Researcher: The target is a DUF1330 domain-containing protein from Pseudomonadota, with this sequence: MKAYTIGQIDITDPAAYEAYRKEVMPTITAFGGKFIVRGGTLTKLEGDWPYARAVVIEFPSREAAEGWYRSPAYQKLLPLRLKASRGNFVIVDGAE

The starting minibinder is: HSENITEKELEEIAKKEIEKLPSEEIKKVKYEFYAFLLEKAKNGEISLNRAKKAMMRVIKANQ

A model of the two together, with the target as the first chain:
């Protein structure tokens, strides 16, 4: 059963965020993750969507997604993302 | 074939498969994930068989 991280992100420091983007990819691929959505154009249809950048990362399992998020390598990078942006970030099980 | 593995069997599988990987940096990441999975299994959140499956998918992701 695959799992997904879904992020709603407002980039507040583009240069610092770009540094984070370069560093995060090896941590994601090490856990079998791949981006499904990475900042594609977003059309607001209903409700409040306060953060313009959407990201979705597909993982081979919930355990892989959780393991990635909790990994020492990712936790070392997390403060940089939090300093360079704001938003919401969740893990959700896939339908199949 | 047995579908219920023990902690010791999982440890042996983890060591066997992770030690095949090409660098100490990669091995370290996979051992950290193994430890994470083992803790979830000890807490009753997942079975040891599910921990093995999740571990093997991530180990093979470097291929």
């Amino acid at each position: 059963m695959k799992a997904y991280t879904i992020g709603q992100i407002d980039i507040t420091d583009p240069a610092a965020y770009e540094a984070y983007r370069k560093e995060v990819m090896p941590t994601i691929t090490a856990f079998g993750g791949k981006f499904i959505v990475r900042g594609g154009t977003l059309t607001k249809l209903e409700g409040d969507w306060p953060y313009a950048r959407a990201v979705v990362i597909e993982f081979p399992s919930r355990e892989a997604a959780e393991g990635w998020y909790r990994s020492p390598a990712y936790q070392k990078l997390l403060p940089l993302r939090l300093k360079a942006s704001r938003g919401n970030f969740v893990i959700v099980d896939g339908a199949e | 074939h047995s579908e219920n593995i023990t902690e010791k069997e999982l440890e042996e599988i983890a060591k066997k498969e992770i030690e095949k990987l090409p660098s100490e940096e990669i091995k370290k990441v996979k051992y950290e994930f193994y430890a994470f999975l083992l803790e979830k299994a000890k807490n009753g959140e997942i079975s040891l068989n599910r921990a093995k499956k999740a571990m093997m998918r991530v180990i093979k992701a470097n291929q």

Modeller: Nothing here comes from an assay; all structures and effects on binding are computed.

Researcher: The first variant is K40Q, in the binder's second helix, where the lysine forms a salt bridge with target E66. What happens?

Modeller: Predicted binding is far weaker, and the binder has no reliable placement on the target. Glutamine is polar but uncharged, so losing the attraction to E66 is the likely cause. The starting design remains the running best.

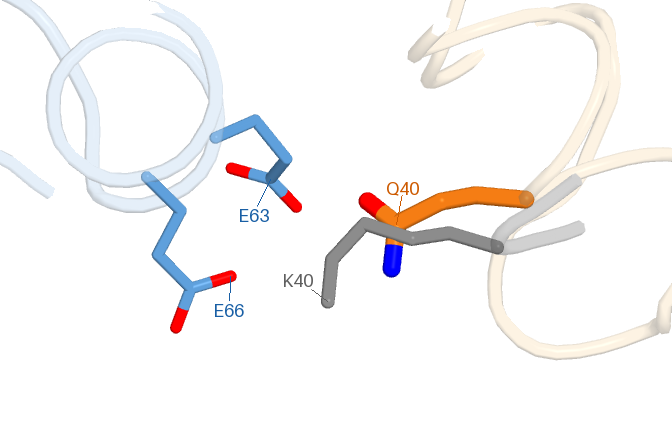
K40Q is shown with the old side chain gray, the new one orange, and target E63 and E66 blue. The close-ups each come from a single predicted structure, whose polar contacts are dashed; the text counts only contacts that most of the models share.

Researcher: On the same helix, L37 rests against target E63. How does L37M fare?

Modeller: It comes out far behind in the prediction, with no dependable bound structure. Methionine is also hydrophobic, but longer and more flexible. Leucine's branched shape may fit better against the carbon stem of that glutamate.

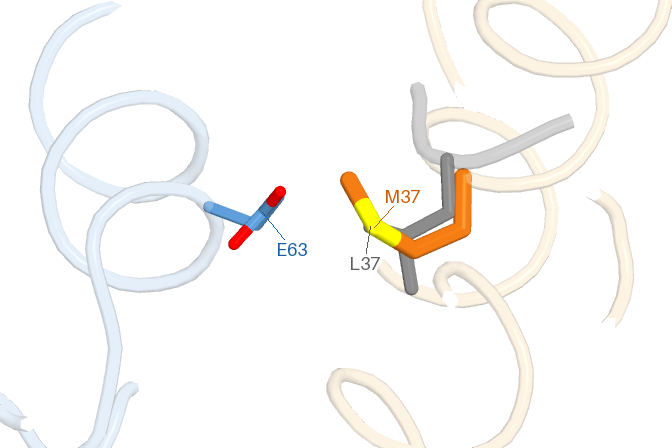
L37M is shown beside target E63.

Researcher: And L37Y, putting a ring at that contact with target E63?

Modeller: Predicted affinity decreases sharply, and the binding geometry becomes uncertain. Tyrosine is probably too bulky for the space leucine fills.

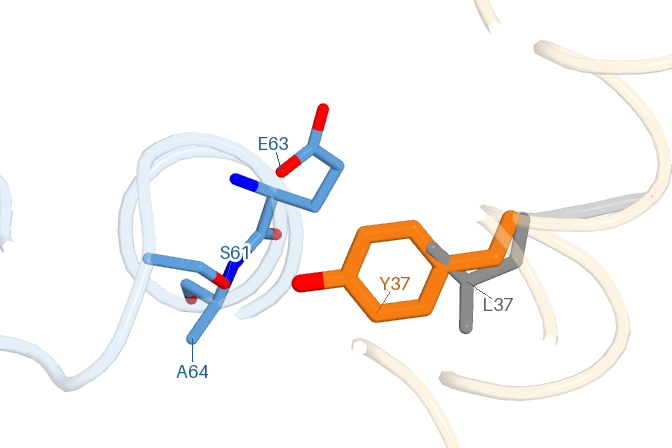
L37Y is overlaid on the starting pose, with target S61, E63 and A64.

Researcher: Binder F36, also in helix 2, lies across target E66, G67 and R70. What does F36R do?

Modeller: It is predicted to be very harmful, leaving no trustworthy complex. Glycine has no side chain, so target G67 offers a shallow surface for a ring to cover. Arginine likely covers it poorly and may also repel target R70.

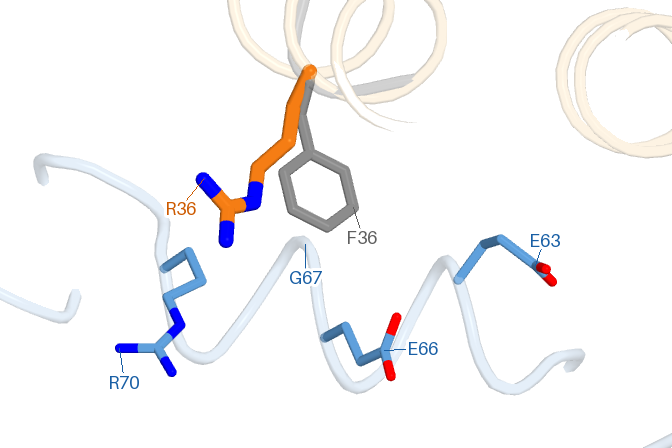
F36R is overlaid on the starting pose, with target E66, G67 and R70.

Researcher: In the binder's third helix, V58 touches target F31 and A64. What about V58G?

Modeller: Predicted affinity is much lower, and no clear docking emerges. Glycine removes the hydrophobic side chain and tends to loosen helices, and either effect could be responsible.

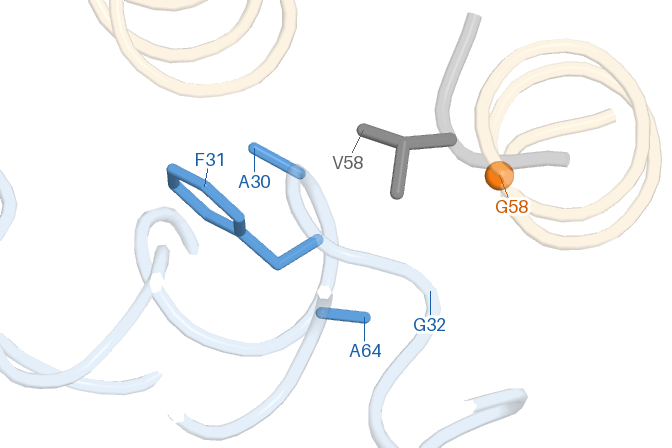
V58G appears with target A30, F31, G32 and A64.

Researcher: R50, on that same helix, leans on target E63 and forms a salt bridge with it. How does R50D compare?

Modeller: It falls far behind in the prediction, with no settled position on the target. Aspartate is short and negative, so it presumably trades both packing and attraction for repulsion.

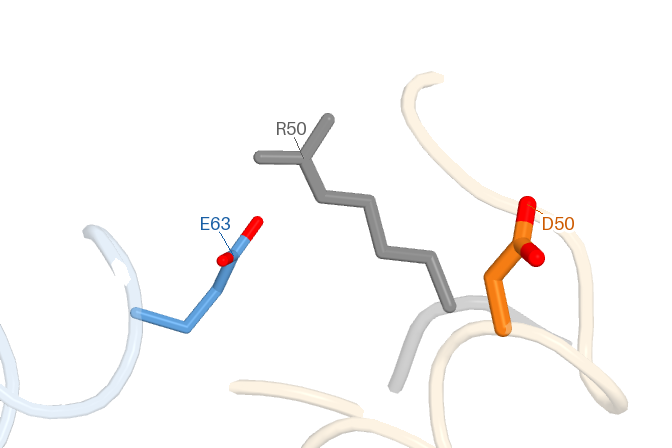
R50D is shown beside target E63.

Researcher: Back at the binder's salt bridge with target E66, what does K40E give?

Modeller: Much weaker predicted binding, without a credible bound arrangement. Glutamate cannot replace the bridge and would probably repel E66.

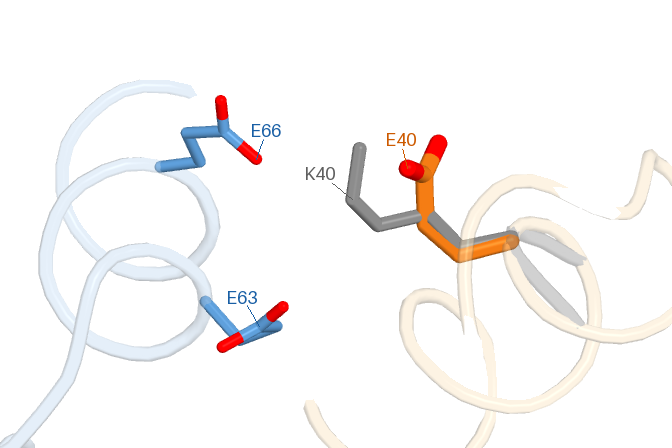
K40E is overlaid on the starting pose, with target E63 and E66.

Researcher: F36P replaces the ring lying over target E66, G67 and R70. What is the result?

Modeller: Predicted affinity decreases steeply, and the interface cannot be placed reliably. Proline lacks the backbone hydrogen a helix needs, so it may distort helix 2. Since arginine also fares badly, the missing ring is a plausible shared cause.

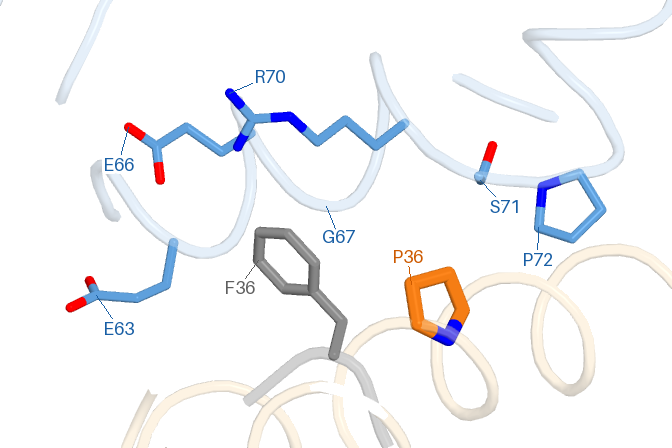
F36P appears with target E66, G67, R70 and their neighbours.

Researcher: What about L37K, where the leucine meets target E63?

Modeller: The swap is predicted to be very harmful, and no convincing complex forms. Lysine could in principle pair with glutamate, but together with methionine and tyrosine, it suggests that leucine's shape matters more here than an opposite charge.

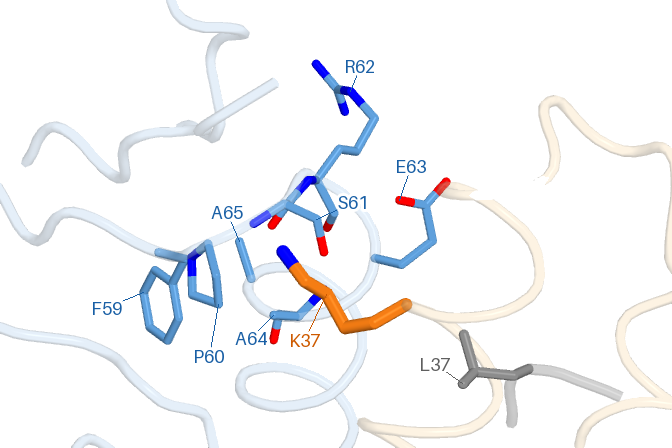
L37K is overlaid on the starting pose, with target residues F59 through A65.

Researcher: And K40H, in place of the lysine paired with target E66?

Modeller: Predicted binding is again far weaker, with the placement unresolved. Histidine is shorter and mostly uncharged at neutral pH. Like glutamine and glutamate, it probably cannot bring a positive charge to E66. The starting design is still the running best.

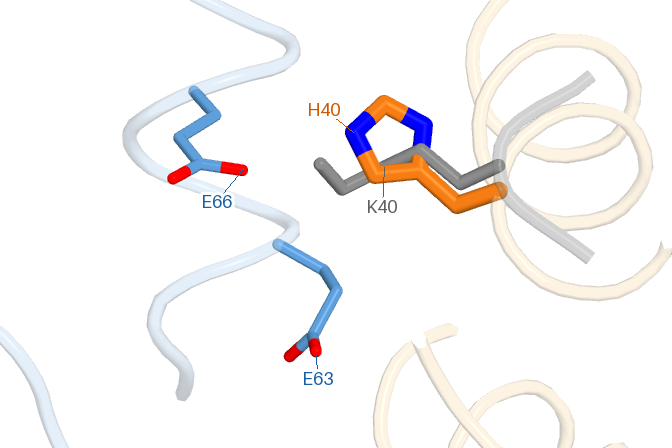
K40H appears with target E63 and E66.

Researcher: Binder R57, in helix 3, touches P60 in a target loop and hydrogen-bonds to its backbone. What does R57Q do?

Modeller: Predicted binding is far stronger, and this variant becomes the running best. Glutamine stays against P60 but loses the hydrogen bond, so the contacts alone don't explain the gain. A smaller, neutral polar side chain may simply sit more comfortably beside this loop.

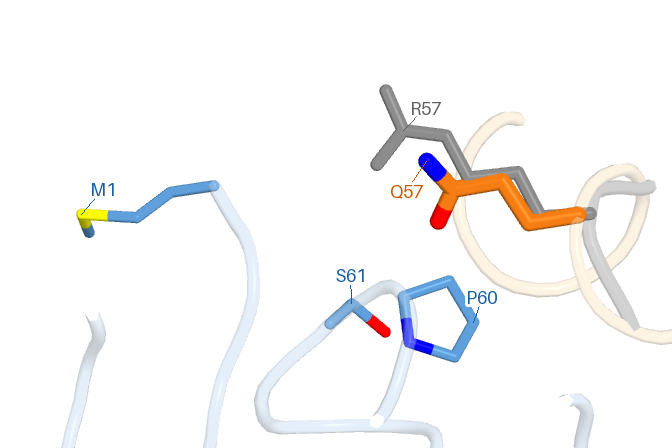
R57Q is shown with target M1, P60 and S61.

Researcher: With R57Q carried forward, how does A54L fare? That helix 3 alanine sits against target E63.

Modeller: It comes out far behind the running best in the prediction and has no reliable bound position. Binder L37, I46 and R50 also gather around E63, so there is probably little room for a larger side chain.

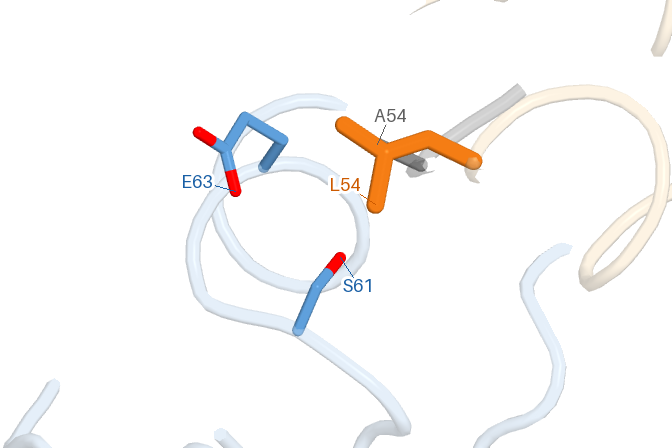
A54L appears with target S61 and E63.

Researcher: R50E changes the arginine that touches and pairs with target E63. What follows?

Modeller: Predicted affinity is lower, and the new glutamate makes no lasting contact with the target. As with aspartate, charge reversal is the likely reason. The loss is smaller than with R50D, but only this variant carries R57Q, so the two acids can't be compared cleanly.

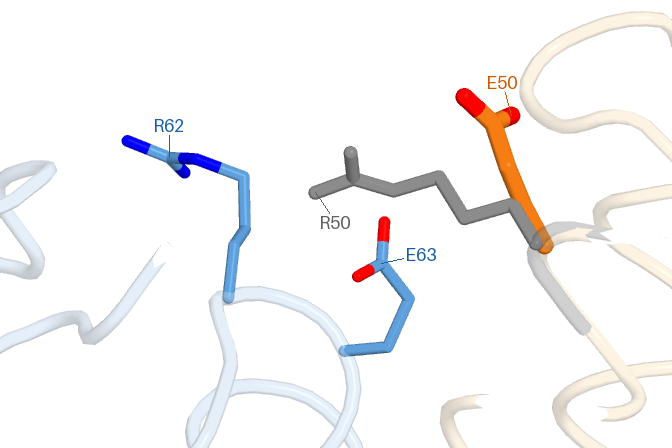
R50E is shown with target R62 and E63.

Researcher: I46, in the loop between binder helices 2 and 3, also touches target E63. What about I46V?

Modeller: It is predicted to be harmless, with no clear gain. Valine still reaches E63, which suggests that isoleucine's extra carbon adds little. The running best keeps I46.

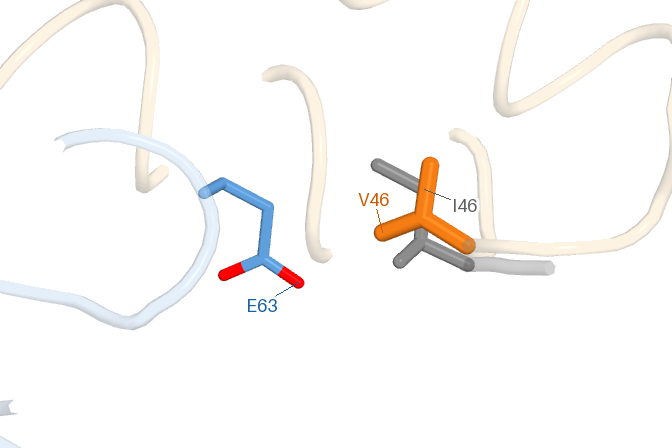
I46V is shown beside target E63.

Researcher: How does L37Y behave at the target E63 contact now that the binder has Q57?

Modeller: Predicted affinity is far lower than for the running best, and the docking is again uncertain. The change in helix 3 apparently does nothing to make room for tyrosine.

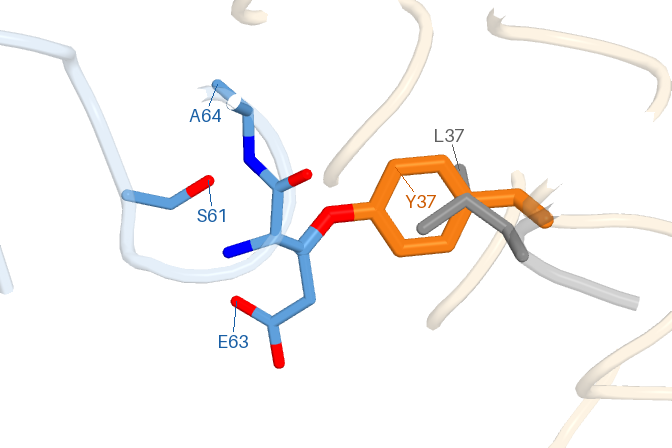
L37Y appears with target S61, E63 and A64.

Researcher: Binder Q57 rests on target P60. What happens with Q57F?

Modeller: Predicted binding is much weaker, so glutamine stays. Phenylalanine still touches P60, leaving no obvious explanation in the contacts. Rings often stack well on proline, but glutamine ranks above both arginine and phenylalanine here, hinting at a preference for modest size and neutral polarity.

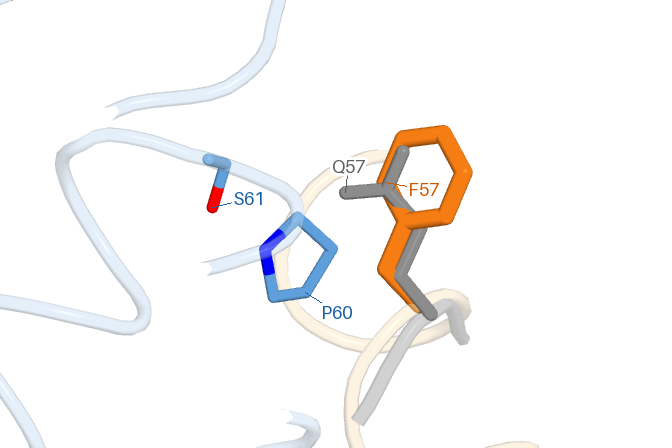
Q57F is shown with target P60 and S61.

Researcher: Binder K30, in helix 2, hydrogen-bonds to the backbone of target A30. What does K30T do?

Modeller: Predicted affinity increases, and K30T joins R57Q in the running best. Threonine has no persistent contact with the target, but binder N62 now touches target A30 and hydrogen-bonds to its backbone, while binder V58 loses contact with target A64. Removing the long lysine may let the end of helix 3 settle against A30 instead.

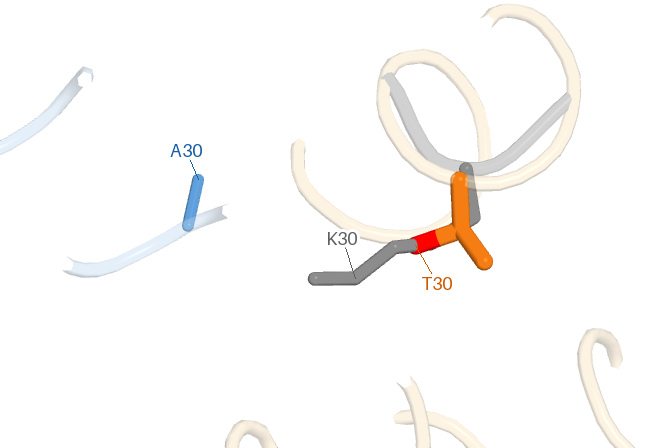
K30T is shown beside target A30.

Researcher: Binder K60, in helix 3, has no regular partner on the target. How does K60E compare?

Modeller: Predicted binding is essentially unchanged. Glutamate finds no steady partner either, which probably explains why reversing this charge matters so little. The swap is not carried forward.

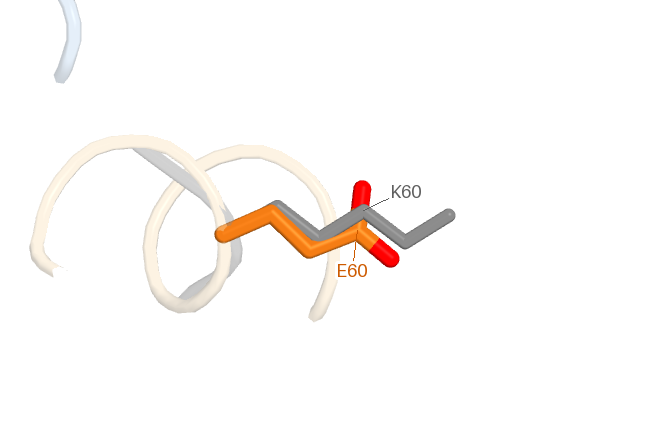
K60E is shown with no target residue close enough to draw.

Researcher: Which design is best overall?

Modeller: The one carrying R57Q and K30T. It comes out far ahead of the start in the prediction, and its interface is modelled with confidence.

Its sequence is: HSENITEKELEEIAKKEIEKLPSEEIKKVTYEFYAFLLEKAKNGEISLNRAKKAMMQVIKANQ

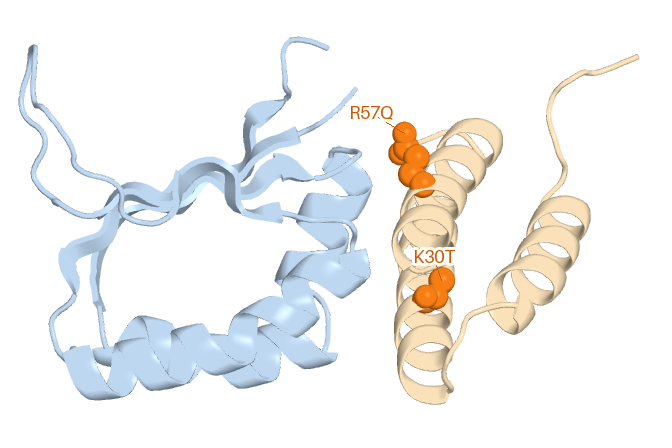
The whole final complex shows the target in pale blue and the binder in pale orange, with the K30T and R57Q side chains as orange spheres.

Researcher: So what does this target want from a binder?

Modeller: The predictions favor positive side chains opposite the target's glutamates, with binder K40 facing E66 and binder R50 facing E63. Target E63 also seems to want a close-fitting nonpolar surround: leucine at binder position 37, a small alanine at 54, and isoleucine or valine at 46.

Beside those charges, the binder's F33 and F36 rings cover the target helix around G67, while its V29 and V58 meet target F31 and its E32 touches target P72. Swaps support the importance of binder F36 and V58; the roles of V29, E32 and F33 rest on the modelled structure alone.

At the edges, the predictions favor glutamine at binder position 57 against target P60, and threonine at 30, with binder N62 supplying the hydrogen bond to target A30. They disfavor removing the positive charge at binder position 40, reversing it at 50, reshaping 37, enlarging 54, losing the ring at 36, and placing glycine at 58 or phenylalanine at 57.